# Reading a nanobody interface on heme oxygenase

The target was a heme oxygenase from Roseivivax, a member of the enzyme family that breaks down heme. The site lay almost entirely on helices and offered a mixture of charged side chains, hydrophobic ones and glycines.

Target sequence: MRAGTDVRPDAADVRPRGFRARLASETRGAHEATERDFVAIEADPAAALPDFLAASRLAMRALSAARDGRPVDEEADILDRLVDALEHDCRSSGQAPLPDLPCPEPLDTLAVGYLVLGSRLGTEVLSRRTRAAGIALPRSFTISMPKGTWRAFCARLDGIDPDGPCADRIVSDARRGFDLHRAAAARVRSQTKDRRP

The binder was a nanobody of 122 residues, which started as: EVQLVESGGGLVQPGGSLRLSCAASGFTFSDAWGSWVRQAPGKGLEWIGRIFTSGSTLYNPSLESLVTISRDNSKNTLYLQMNSLRAEDTATYYCARAPGELFFFDGPKEYWGQGTTVTVSS

Co-folded model of the target and the binder:
């Protein structure tokens, strides 16, 4: 007869709990595939910046359209300002605007917010690298998240029942948000390949 | 506290190989993306590649034939294997927790090691 309590190692055997952990885990594949499709901005920011801005514009416009009729919130305001900045950036680079991606089905507002806010945190890192390389920051890189916004958003995610149908919808729609970024990258690559040999 | 310590740098002849190590403390690399970056004398930072939490890797296309990134979870250590080294690979090599991600969901903070210097010379 065993008398003692069995305790698993804490740090090495932590299984994430709650909806936010599920969202991160179940979108991991789509997230990694998106990062791979945008590798050029990591590898050579100066050369890749025009295509990156063009693809970002397409993706963010698609996320904005997918929110049609949704309540205005802080994430929607950030997205609107980001789209305006990207329109400016693409005009400033002398590029003709690319046609929008096909109209997406509506996406859950938390899923859109996840992509928008996550991109702002990622852009803070890209901005530091871009400045260190001596490259002038595009206007879209200056669209910041107000203090406390990420924490408040995480609190909303933490309130979602991780086993409920809302959780399923948000995870699925977040994957689609990543897929929109991948479609944007593919569209821009298609335009580059249409150059004469 | 989070610390990253690179080691394994030194002098190597052209055509040679070298493996750099990055020992992490205060977090587990298998729970985060690990990255390598280098800076040649007088030049800017150059991203080498990363290893994802899935274990898959993504490399700078210009360096892909030169490098392999791996990790050893039992030692909480990230590795950079470099082959066929040339003089232009002379640089200080840094490991980092997730620099340059397009989407960053684990908070806004990145961490860097102090670097290890590799010199490729006859």
């Amino acid at each position: 007869m065993r008398a003692g309590t069995d305790v698993r190692p804490d740090a090495a055997d932590v299984r994430p709990r709650g909806f936010r952990a599920r969202l991160a885990s179940e979108t991991r594949g789509a997230h990694e595939a998106t990062e791979r499709d945008f590798v050029a901005i990591e590898a050579d920011p100066a050369a890749a910046l025009p295509d990156f801005l063009a693809a970002s514009r397409l993706a963010m416009r698609a996320l904005s359209a997918a929110r049609d009729g949704r309540p205005v919130d802080e994430e929607a305001d950030i997205l609107d300002r980001l789209v305006d900045a990207l329109e400016h950036d693409c005009r400033s680079s002398g590029q003709a605007p690319l046609p929008d991606l096909p109209c997406p089905e509506p996406l859950d507002t938390l899923a859109v917010g996840y992509l928008v806010l996550g991109s702002r945190l990622g852009t803070e890192v890209l901005s530091r690298r871009t400045r260190a390389a001596g490259i002038a920051l595009p206007r879209s890189f200056t669209i910041s998240m107000p203090k406390g916004t990420w924490r408040a958003f995480c609190a909303r995610l933490d309130g979602i029942d991780p086993d409920g149908p809302c959780a399923d919808r948000i995870v699925s729609d977040a994957r689609r948000g990543f897929d929109l970024h991948r479609a944007a990258a593919a569209r821009v690559r298609s335009q580059t390949k249409d150059r004469r040999p | 506290e989070v610390q990253l310590v690179e080691s394994g740098g030194g002098l190597v002849q052209p055509g040679g190989s070298l493996r750099l190590s990055c020992a992490a403390s205060g977090f587990t690399f298998s729970d985060a993306w690990g990255s390598w970056v280098r800076q040649a004398p007088g030049k800017g930072l150059e991203w080498i590649g990363r290893i994802f939490t899935s274990g898959s890797t993504l490399y700078n296309p210009s360096l892909e034939s030169l490098v392999t990134i791996s990790r050893d979870n039992s030692k909480n250590t990230l590795y950079l294997q470099m082959n066929s080294l040339r003089a232009e690979d002379t640089a200080t090599y840094y490991c980092a927790r997730a620099p340059g991600e397009l989407f960053f969901f684990d908070g806004p903070k990145e961490y860097w090691g102090q670097g290890t210097t590799v010199t490729v010379s006859s």

Every structure here was predicted, and every effect on binding was computed from those models rather than measured. Each variant was made from the best design so far, the parent, and compared with it. Mutations always refer to the binder, and numbering runs sequentially along each chain, without an antibody scheme.

## CDR3 against the helices

We began in CDR3, the binder's third hypervariable loop, where p.Phe104Asn gave a predicted gain. Like the phenylalanine, the asparagine rested against target Leu121 and shared a backbone-to-backbone hydrogen bond with target Gly118, so the local contacts did not explain the result. The binder did shift, however: its Trp33 reached target Glu32, and its Thr53 switched hydrogen-bond partners from target Arg28 to Glu32. Binder Glu101 also came close to target Glu42. Perhaps the smaller side chain allowed a better overall fit. This variant became the parent.

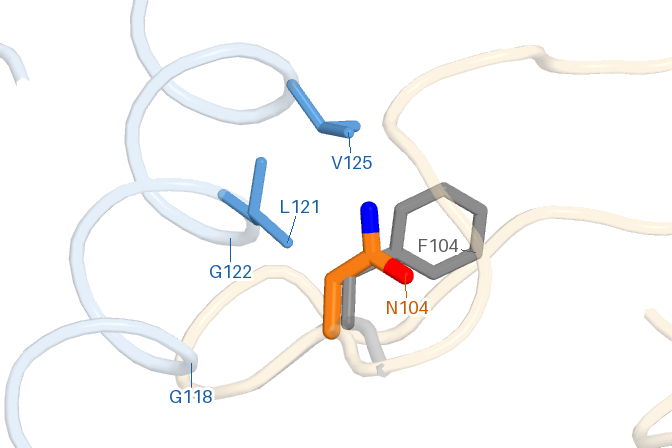
The p.Phe104Asn mutation, with the old side chain in gray, the new one in orange, and target Gly118, Leu121, Gly122 and Val125 in blue. Only one of the repeated predictions is pictured each time, with dashes for its possible hydrogen bonds; the text counts only contacts that most of the models share.

With p.Glu101Ile, computed binding went up. The glutamate had formed a salt bridge with target Arg129, but it had also held a negative charge beside target Glu42. Isoleucine lay against target Ile41, Glu42, Val125 and Leu126, and its backbone hydrogen-bonded to target Glu35. Binder Trp47 gained a hydrogen bond to target Glu42 as well. Relief from charge repulsion plausibly outweighed the lost salt bridge, and the mutation was carried forward.

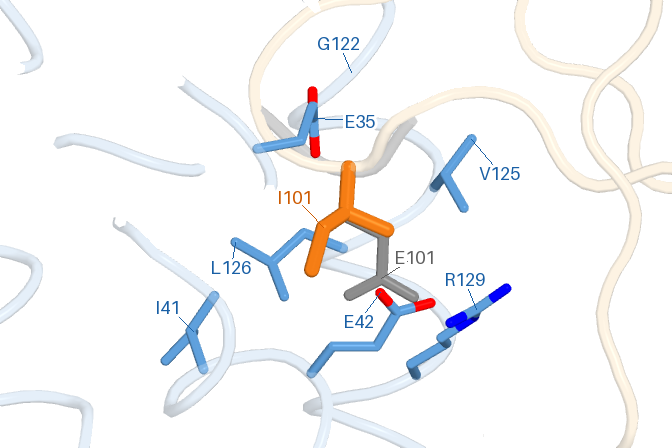
Here p.Glu101Ile is shown among target Glu35, Ile41, Glu42, Val125, Leu126 and Arg129.

Two residues along, p.Phe103Thr produced a predicted loss. The phenylalanine had occupied a pocket lined by target His31, Leu115, Gly118, Ser119, Phe178 and His181. Threonine hydrogen-bonded to His31 and touched Gly118, but it gave up the rest of that lining, and the binder shifted. A small polar side chain apparently could not replace a ring in this pocket. The parent kept Phe103.

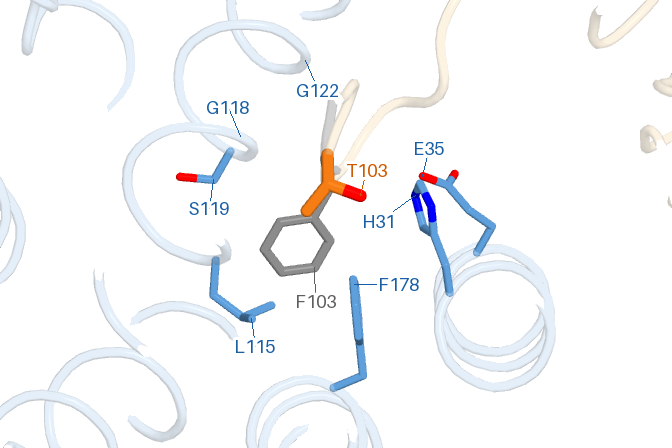
Target His31, Leu115, Gly118, Ser119 and Phe178 are drawn around p.Phe103Thr.

Predicted binding was essentially unchanged by p.Asn104Pro. Proline, which has no backbone amide hydrogen, lost the hydrogen bond to target Gly118 while staying against target Leu121 and adding Gly122. Either that bond was dispensable or the new packing compensated for it. Asn104 stayed.

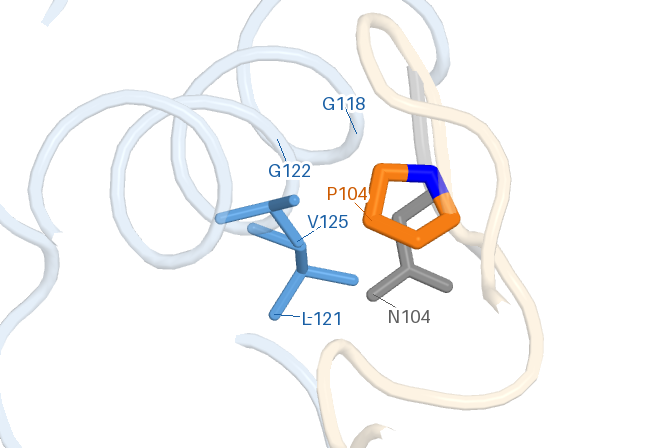
The p.Asn104Pro mutation appears beside target Gly118, Leu121 and Gly122.

Removing a side chain altogether, p.Ile101Gly left computed binding about level. The isoleucine's packing disappeared, and the backbone hydrogen bond went to target Glu42 instead of Glu35. This suggested that the earlier predicted gain at position 101 owed more to removing glutamate than to adding a hydrophobic group. The parent retained isoleucine.

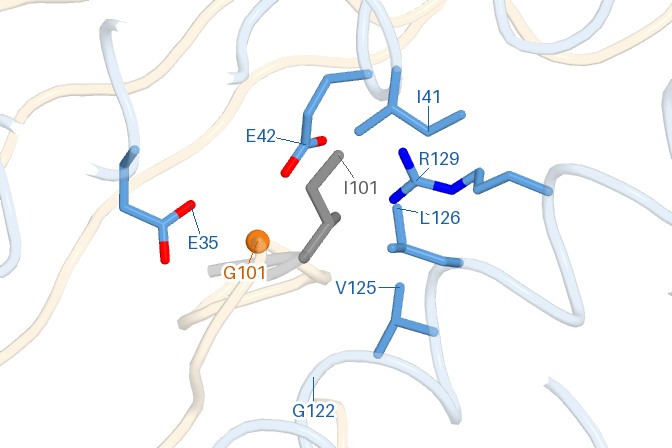
A view of p.Ile101Gly with target Glu35, Ile41, Glu42, Val125 and Leu126.

## Aromatic side chains across the loops

The pair p.Trp33Lys/p.Glu110Tyr brought a large predicted loss. In CDR1, Trp33 had spread across target His31, Glu32 and Glu35, whereas lysine offered only a salt bridge to Glu35. In CDR3, Tyr110 still met target Val125 but could not reproduce the glutamate's salt bridges to target Arg128 and Arg129. Binder Ile101 and Leu102 also lost their backbone hydrogen bonds to target Glu35. Lost packing and lost charge pairing may both have contributed, but neither mutation was tested alone. Both were dropped.

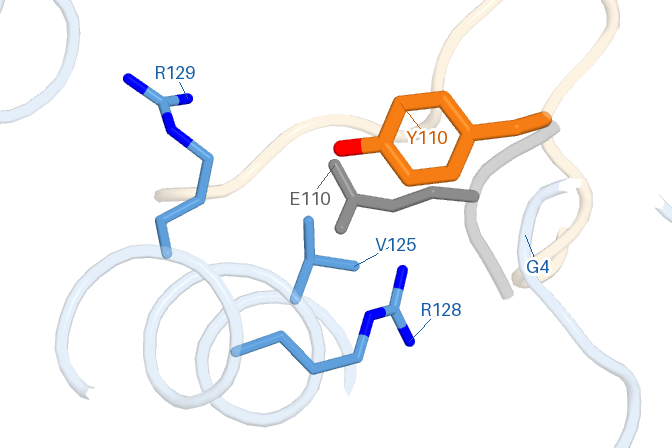
The p.Glu110Tyr mutation is shown with target Val125, Arg128 and Arg129.

Computed binding went down with p.Trp33Tyr/p.Phe105Asn. Tyr33 only grazed target His31, covering much less than tryptophan had. Binder Phe105 had nestled among target His31, Tyr114, Gly118, Trp150 and Phe178. Of these, asparagine kept Tyr114 and Trp150, adding a hydrogen bond to the Tyr114 backbone. Reduced aromatic packing was a likely cause, although it could not be assigned to one position. The parent stood.

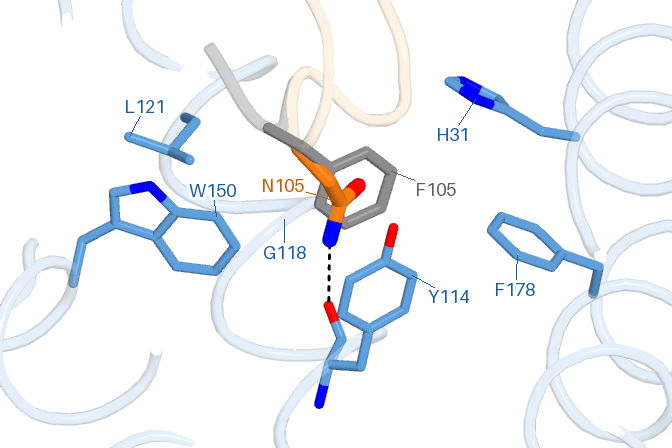
Target His31, Tyr114, Gly118, Trp150 and Phe178 surround p.Phe105Asn.

In CDR2, p.Phe52His reduced predicted binding. Binder Phe52 had lain across target Glu32 and Glu35, while histidine reached only Glu32. Glutamates have carbon stems on which a ring can rest, and the smaller, more polar ring probably covered them less well. A new salt bridge between binder Arg50 and target Glu35 did not make up the difference, so the mutation was set aside.

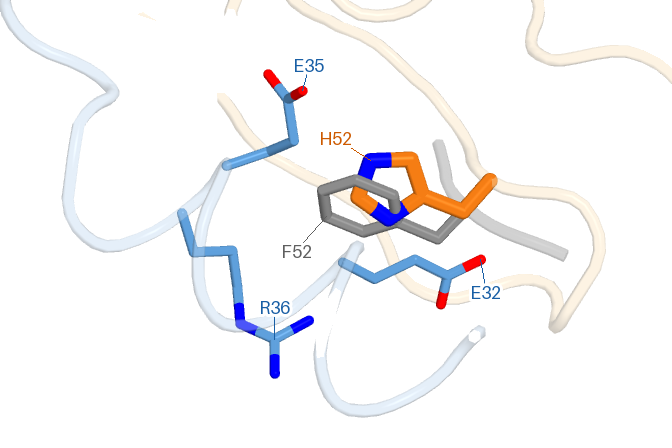
The binder's p.Phe52His mutation faces target Glu32, Glu35 and Arg36.

## The flanks of CDR2 and CDR3

Predicted binding was improved by p.Leu58Ala/p.Pro108Ala. Ala58 kept the leucine's contact with target Val39 but released target Arg36, which now met binder Phe52. Ala108 gave up the proline's packing against target Glu124 and its backbone hydrogen bond to target Arg128. Binder Glu110 also lost its salt bridge to that arginine.

Since contacts were mostly lost, they did not readily explain the result. The loops may have settled more comfortably, but neither alanine could be credited alone. Both entered the new parent.

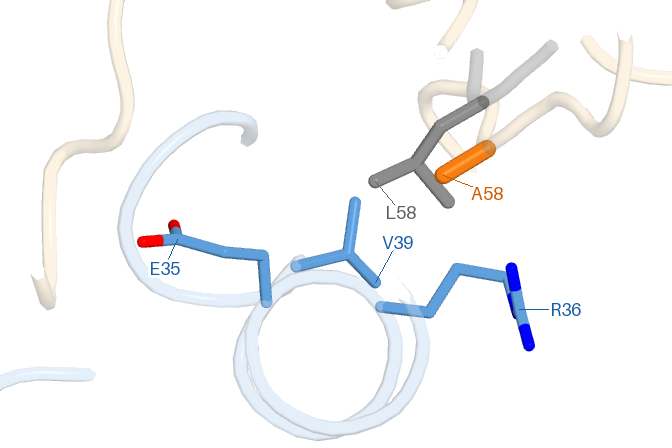
Here p.Leu58Ala is drawn with target Glu35, Arg36 and Val39.

## The pocket and its surroundings

For p.Leu102Phe/p.Phe103Val, computed binding held about steady. The binder shifted, and Phe102 took over much of the pocket that Phe103 had filled, contacting target His31, Leu115, Ser119, Phe178 and His181. Val103 moved to target Gly118 and Leu121, the partners of binder Asn104 in the parent. Set beside the threonine variant, this suggested that the pocket favored a ring but could accept it from either position. The pair was not adopted.

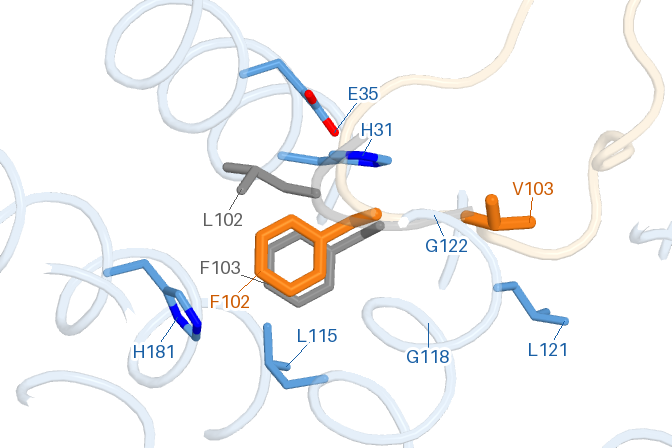
The p.Leu102Phe/p.Phe103Val pair appears with target His31, Leu115, Gly118, Leu121 and His181.

There was no clear predicted gain or loss from p.Ser54Leu/p.Ile101Phe. Leu54 replaced the serine's hydrogen bond to target Glu32 with a backbone hydrogen bond and some packing. Phe101 kept the isoleucine's partners and extended to target Arg129. Position 101 thus seemed to accept uncharged residues of very different sizes. The parent remained as it was.

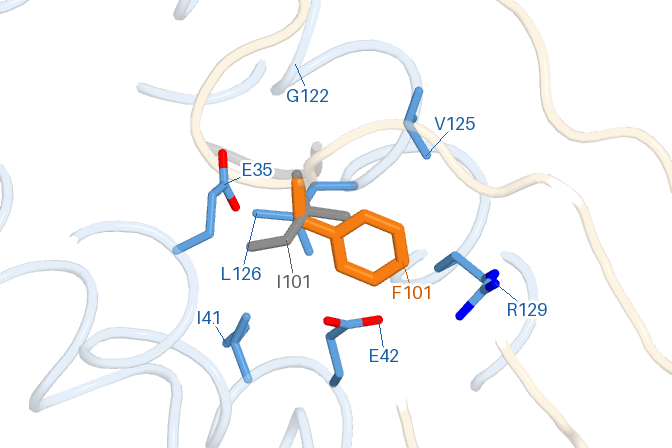
A view of p.Ile101Phe among target Ile41, Glu42, Val125, Leu126 and Arg129.

The isomer swap p.Leu102Ile made little difference to predicted binding. Both residues contacted target Glu35, Phe38 and Phe52, and both hydrogen-bonded to Glu35 through the backbone. The contact with target Thr34 passed to binder Phe103. This largely hydrophobic patch apparently tolerated either branching pattern, and leucine was retained.

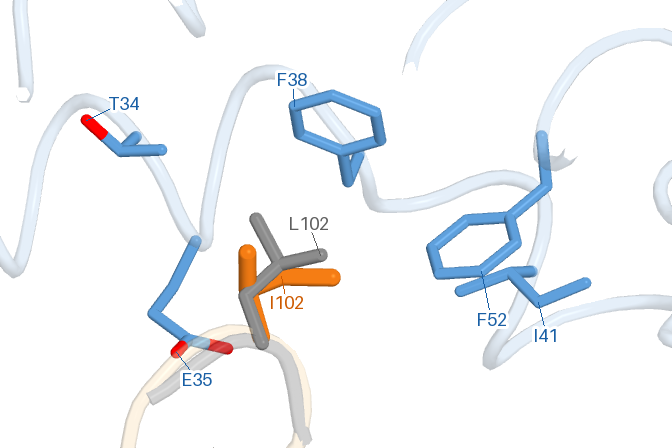
Target Thr34, Glu35, Phe38 and Phe52 are shown around p.Leu102Ile.

## Around the rim

After p.Ser54Asp/p.Ser56Thr, computed binding stayed about the same. Asp54 put a negative charge near target Glu32, where serine had made a hydrogen bond. Thr56 preserved a hydrogen bond to target Arg36 and added packing against it. The effects might have cancelled, or both might have been small. Neither mutation was kept.

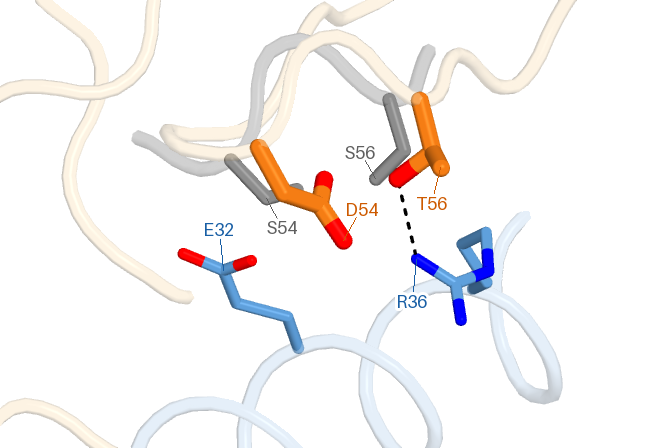
The p.Ser54Asp/p.Ser56Thr pair is drawn beside target Glu32 and Arg36.

Introducing a charge with p.Ala108Glu left predicted binding much as it was. Alanine had no stable partner on the target, and glutamate merely brushed target Val125. With no salt bridge formed, the charge presumably had little to contribute. Ala108 remained.

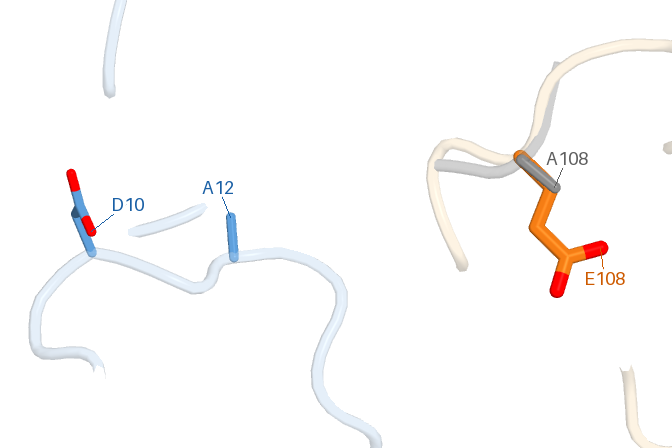
Here p.Ala108Glu is shown with target Asp10 and Ala12.

The variant p.Ser54Asp/p.Asn104Ala roughly matched the parent in computed binding. Asp54 again sat near the like charge of target Glu32. Ala104 preserved both the backbone hydrogen bond to target Gly118 and the contact with target Leu121, suggesting that the asparagine's side-chain amide was not essential. The variant was not carried forward.

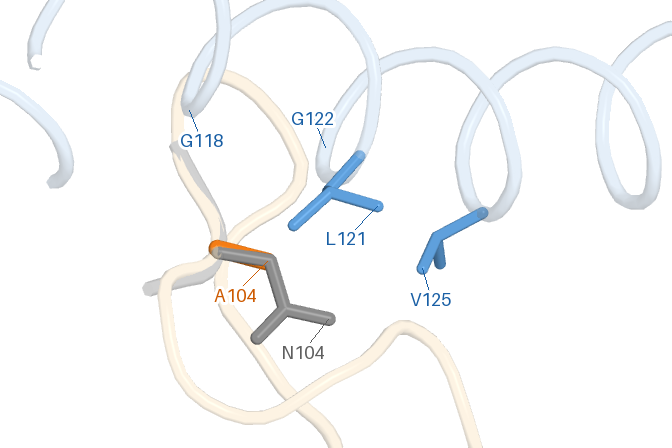
The p.Asn104Ala mutation lies alongside target Gly118, Leu121, Gly122 and Val125.

With p.Gly107Met, predicted binding was effectively unchanged. Glycine had made no lasting contact, whereas methionine reached target Leu121 and Trp150. The cost of ordering a flexible side chain may have offset the added packing, though the contacts alone could not establish that. The parent kept glycine.

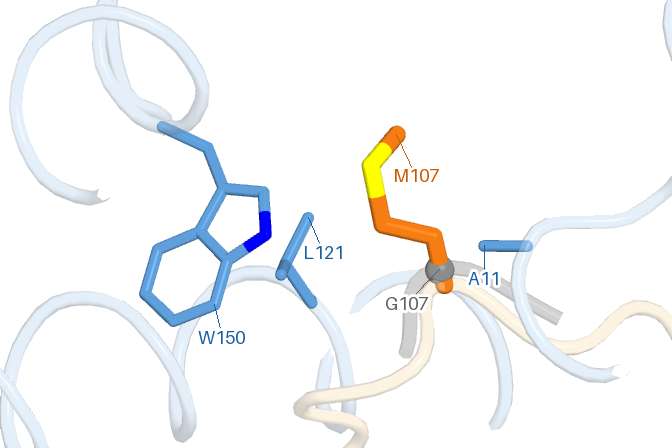
Target Ala11, Leu121 and Trp150 are drawn with p.Gly107Met.

## The outer edge of CDR1

In CDR1, p.Ser30Ala had no appreciable effect on computed binding. Neither serine nor alanine engaged the target consistently, so the hydroxyl appeared to have no role at the interface. Serine stayed.

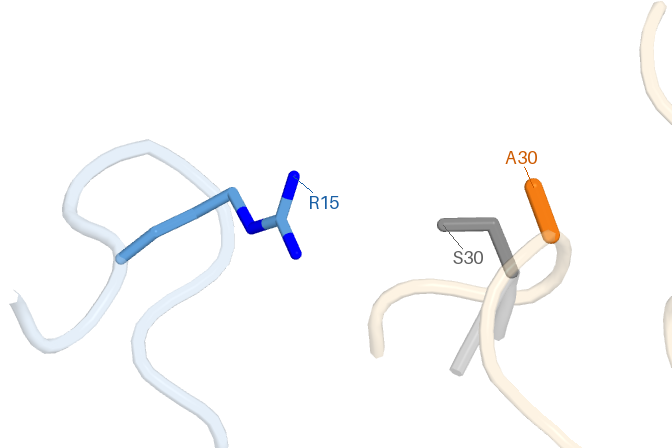
A view of p.Ser30Ala with target Arg15.

Nearby, p.Thr28Ser was about neutral for predicted binding. Binder Thr28 had made only glancing contact with target Arg15, and serine had no steady partner. That light touch probably counted for little, and the parent was retained.

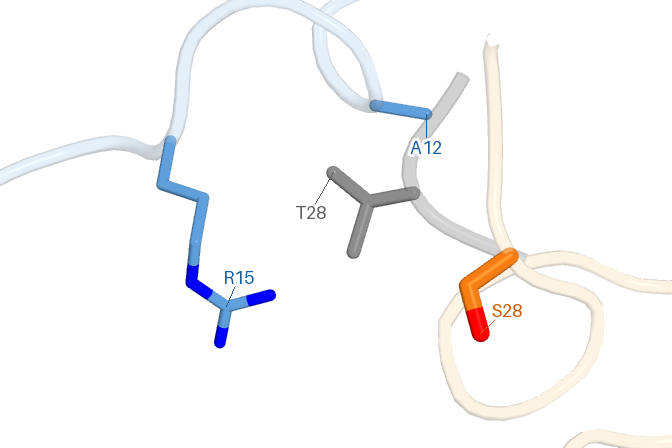
The p.Thr28Ser mutation appears with target Ala12 and Arg15.

## The interface as a whole

The best design carried p.Leu58Ala/p.Glu101Ile/p.Phe104Asn/p.Pro108Ala. It showed a large predicted gain over the start, and its interface was modelled with confidence.

Its sequence was: EVQLVESGGGLVQPGGSLRLSCAASGFTFSDAWGSWVRQAPGKGLEWIGRIFTSGSTAYNPSLESLVTISRDNSKNTLYLQMNSLRAEDTATYYCARAPGILFNFDGAKEYWGQGTTVTVSS

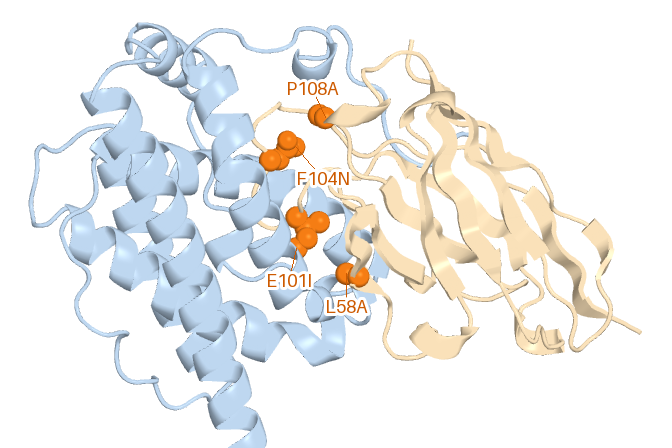
The whole final complex, with the target in pale blue, the binder in pale orange, and side chains that differ from the start as orange spheres.

So what did this target want from a binder? The predictions favored a hydrophobic CDR3 core. Binder Phe103 filled the pocket by target His31, Leu115 and Phe178, binder Phe105 lay against target Tyr114 and Trp150, and leucine or isoleucine at 102 covered target Phe38 and Phe52. Backbone hydrogen bonds tied this loop to target His31, Glu35 and Gly118. Position 101 did best uncharged, while at 104 asparagine, proline and alanine, all smaller than phenylalanine, were acceptable.

Outside that core, the predictions favored broad rings at binder Trp33 and Phe52, over target Glu32 and Glu35. Binder Glu110 paired with target Arg129, although the evidence for it, as for Trp33 and Phe105, came only from paired mutations. Binder Trp47 and Arg50 engaged target Glu42 but were never varied. Alanines at 58 and 108 were favored together, and the changes tried at 28, 30, 54, 56 and 107 mattered little.

The things to avoid, by these predictions, were a negative charge at binder position 101, a pocket left without its ring, and smaller or more polar replacements for the aromatics covering the target's helices. An extra salt bridge or extra packing was not, by itself, enough to raise computed binding.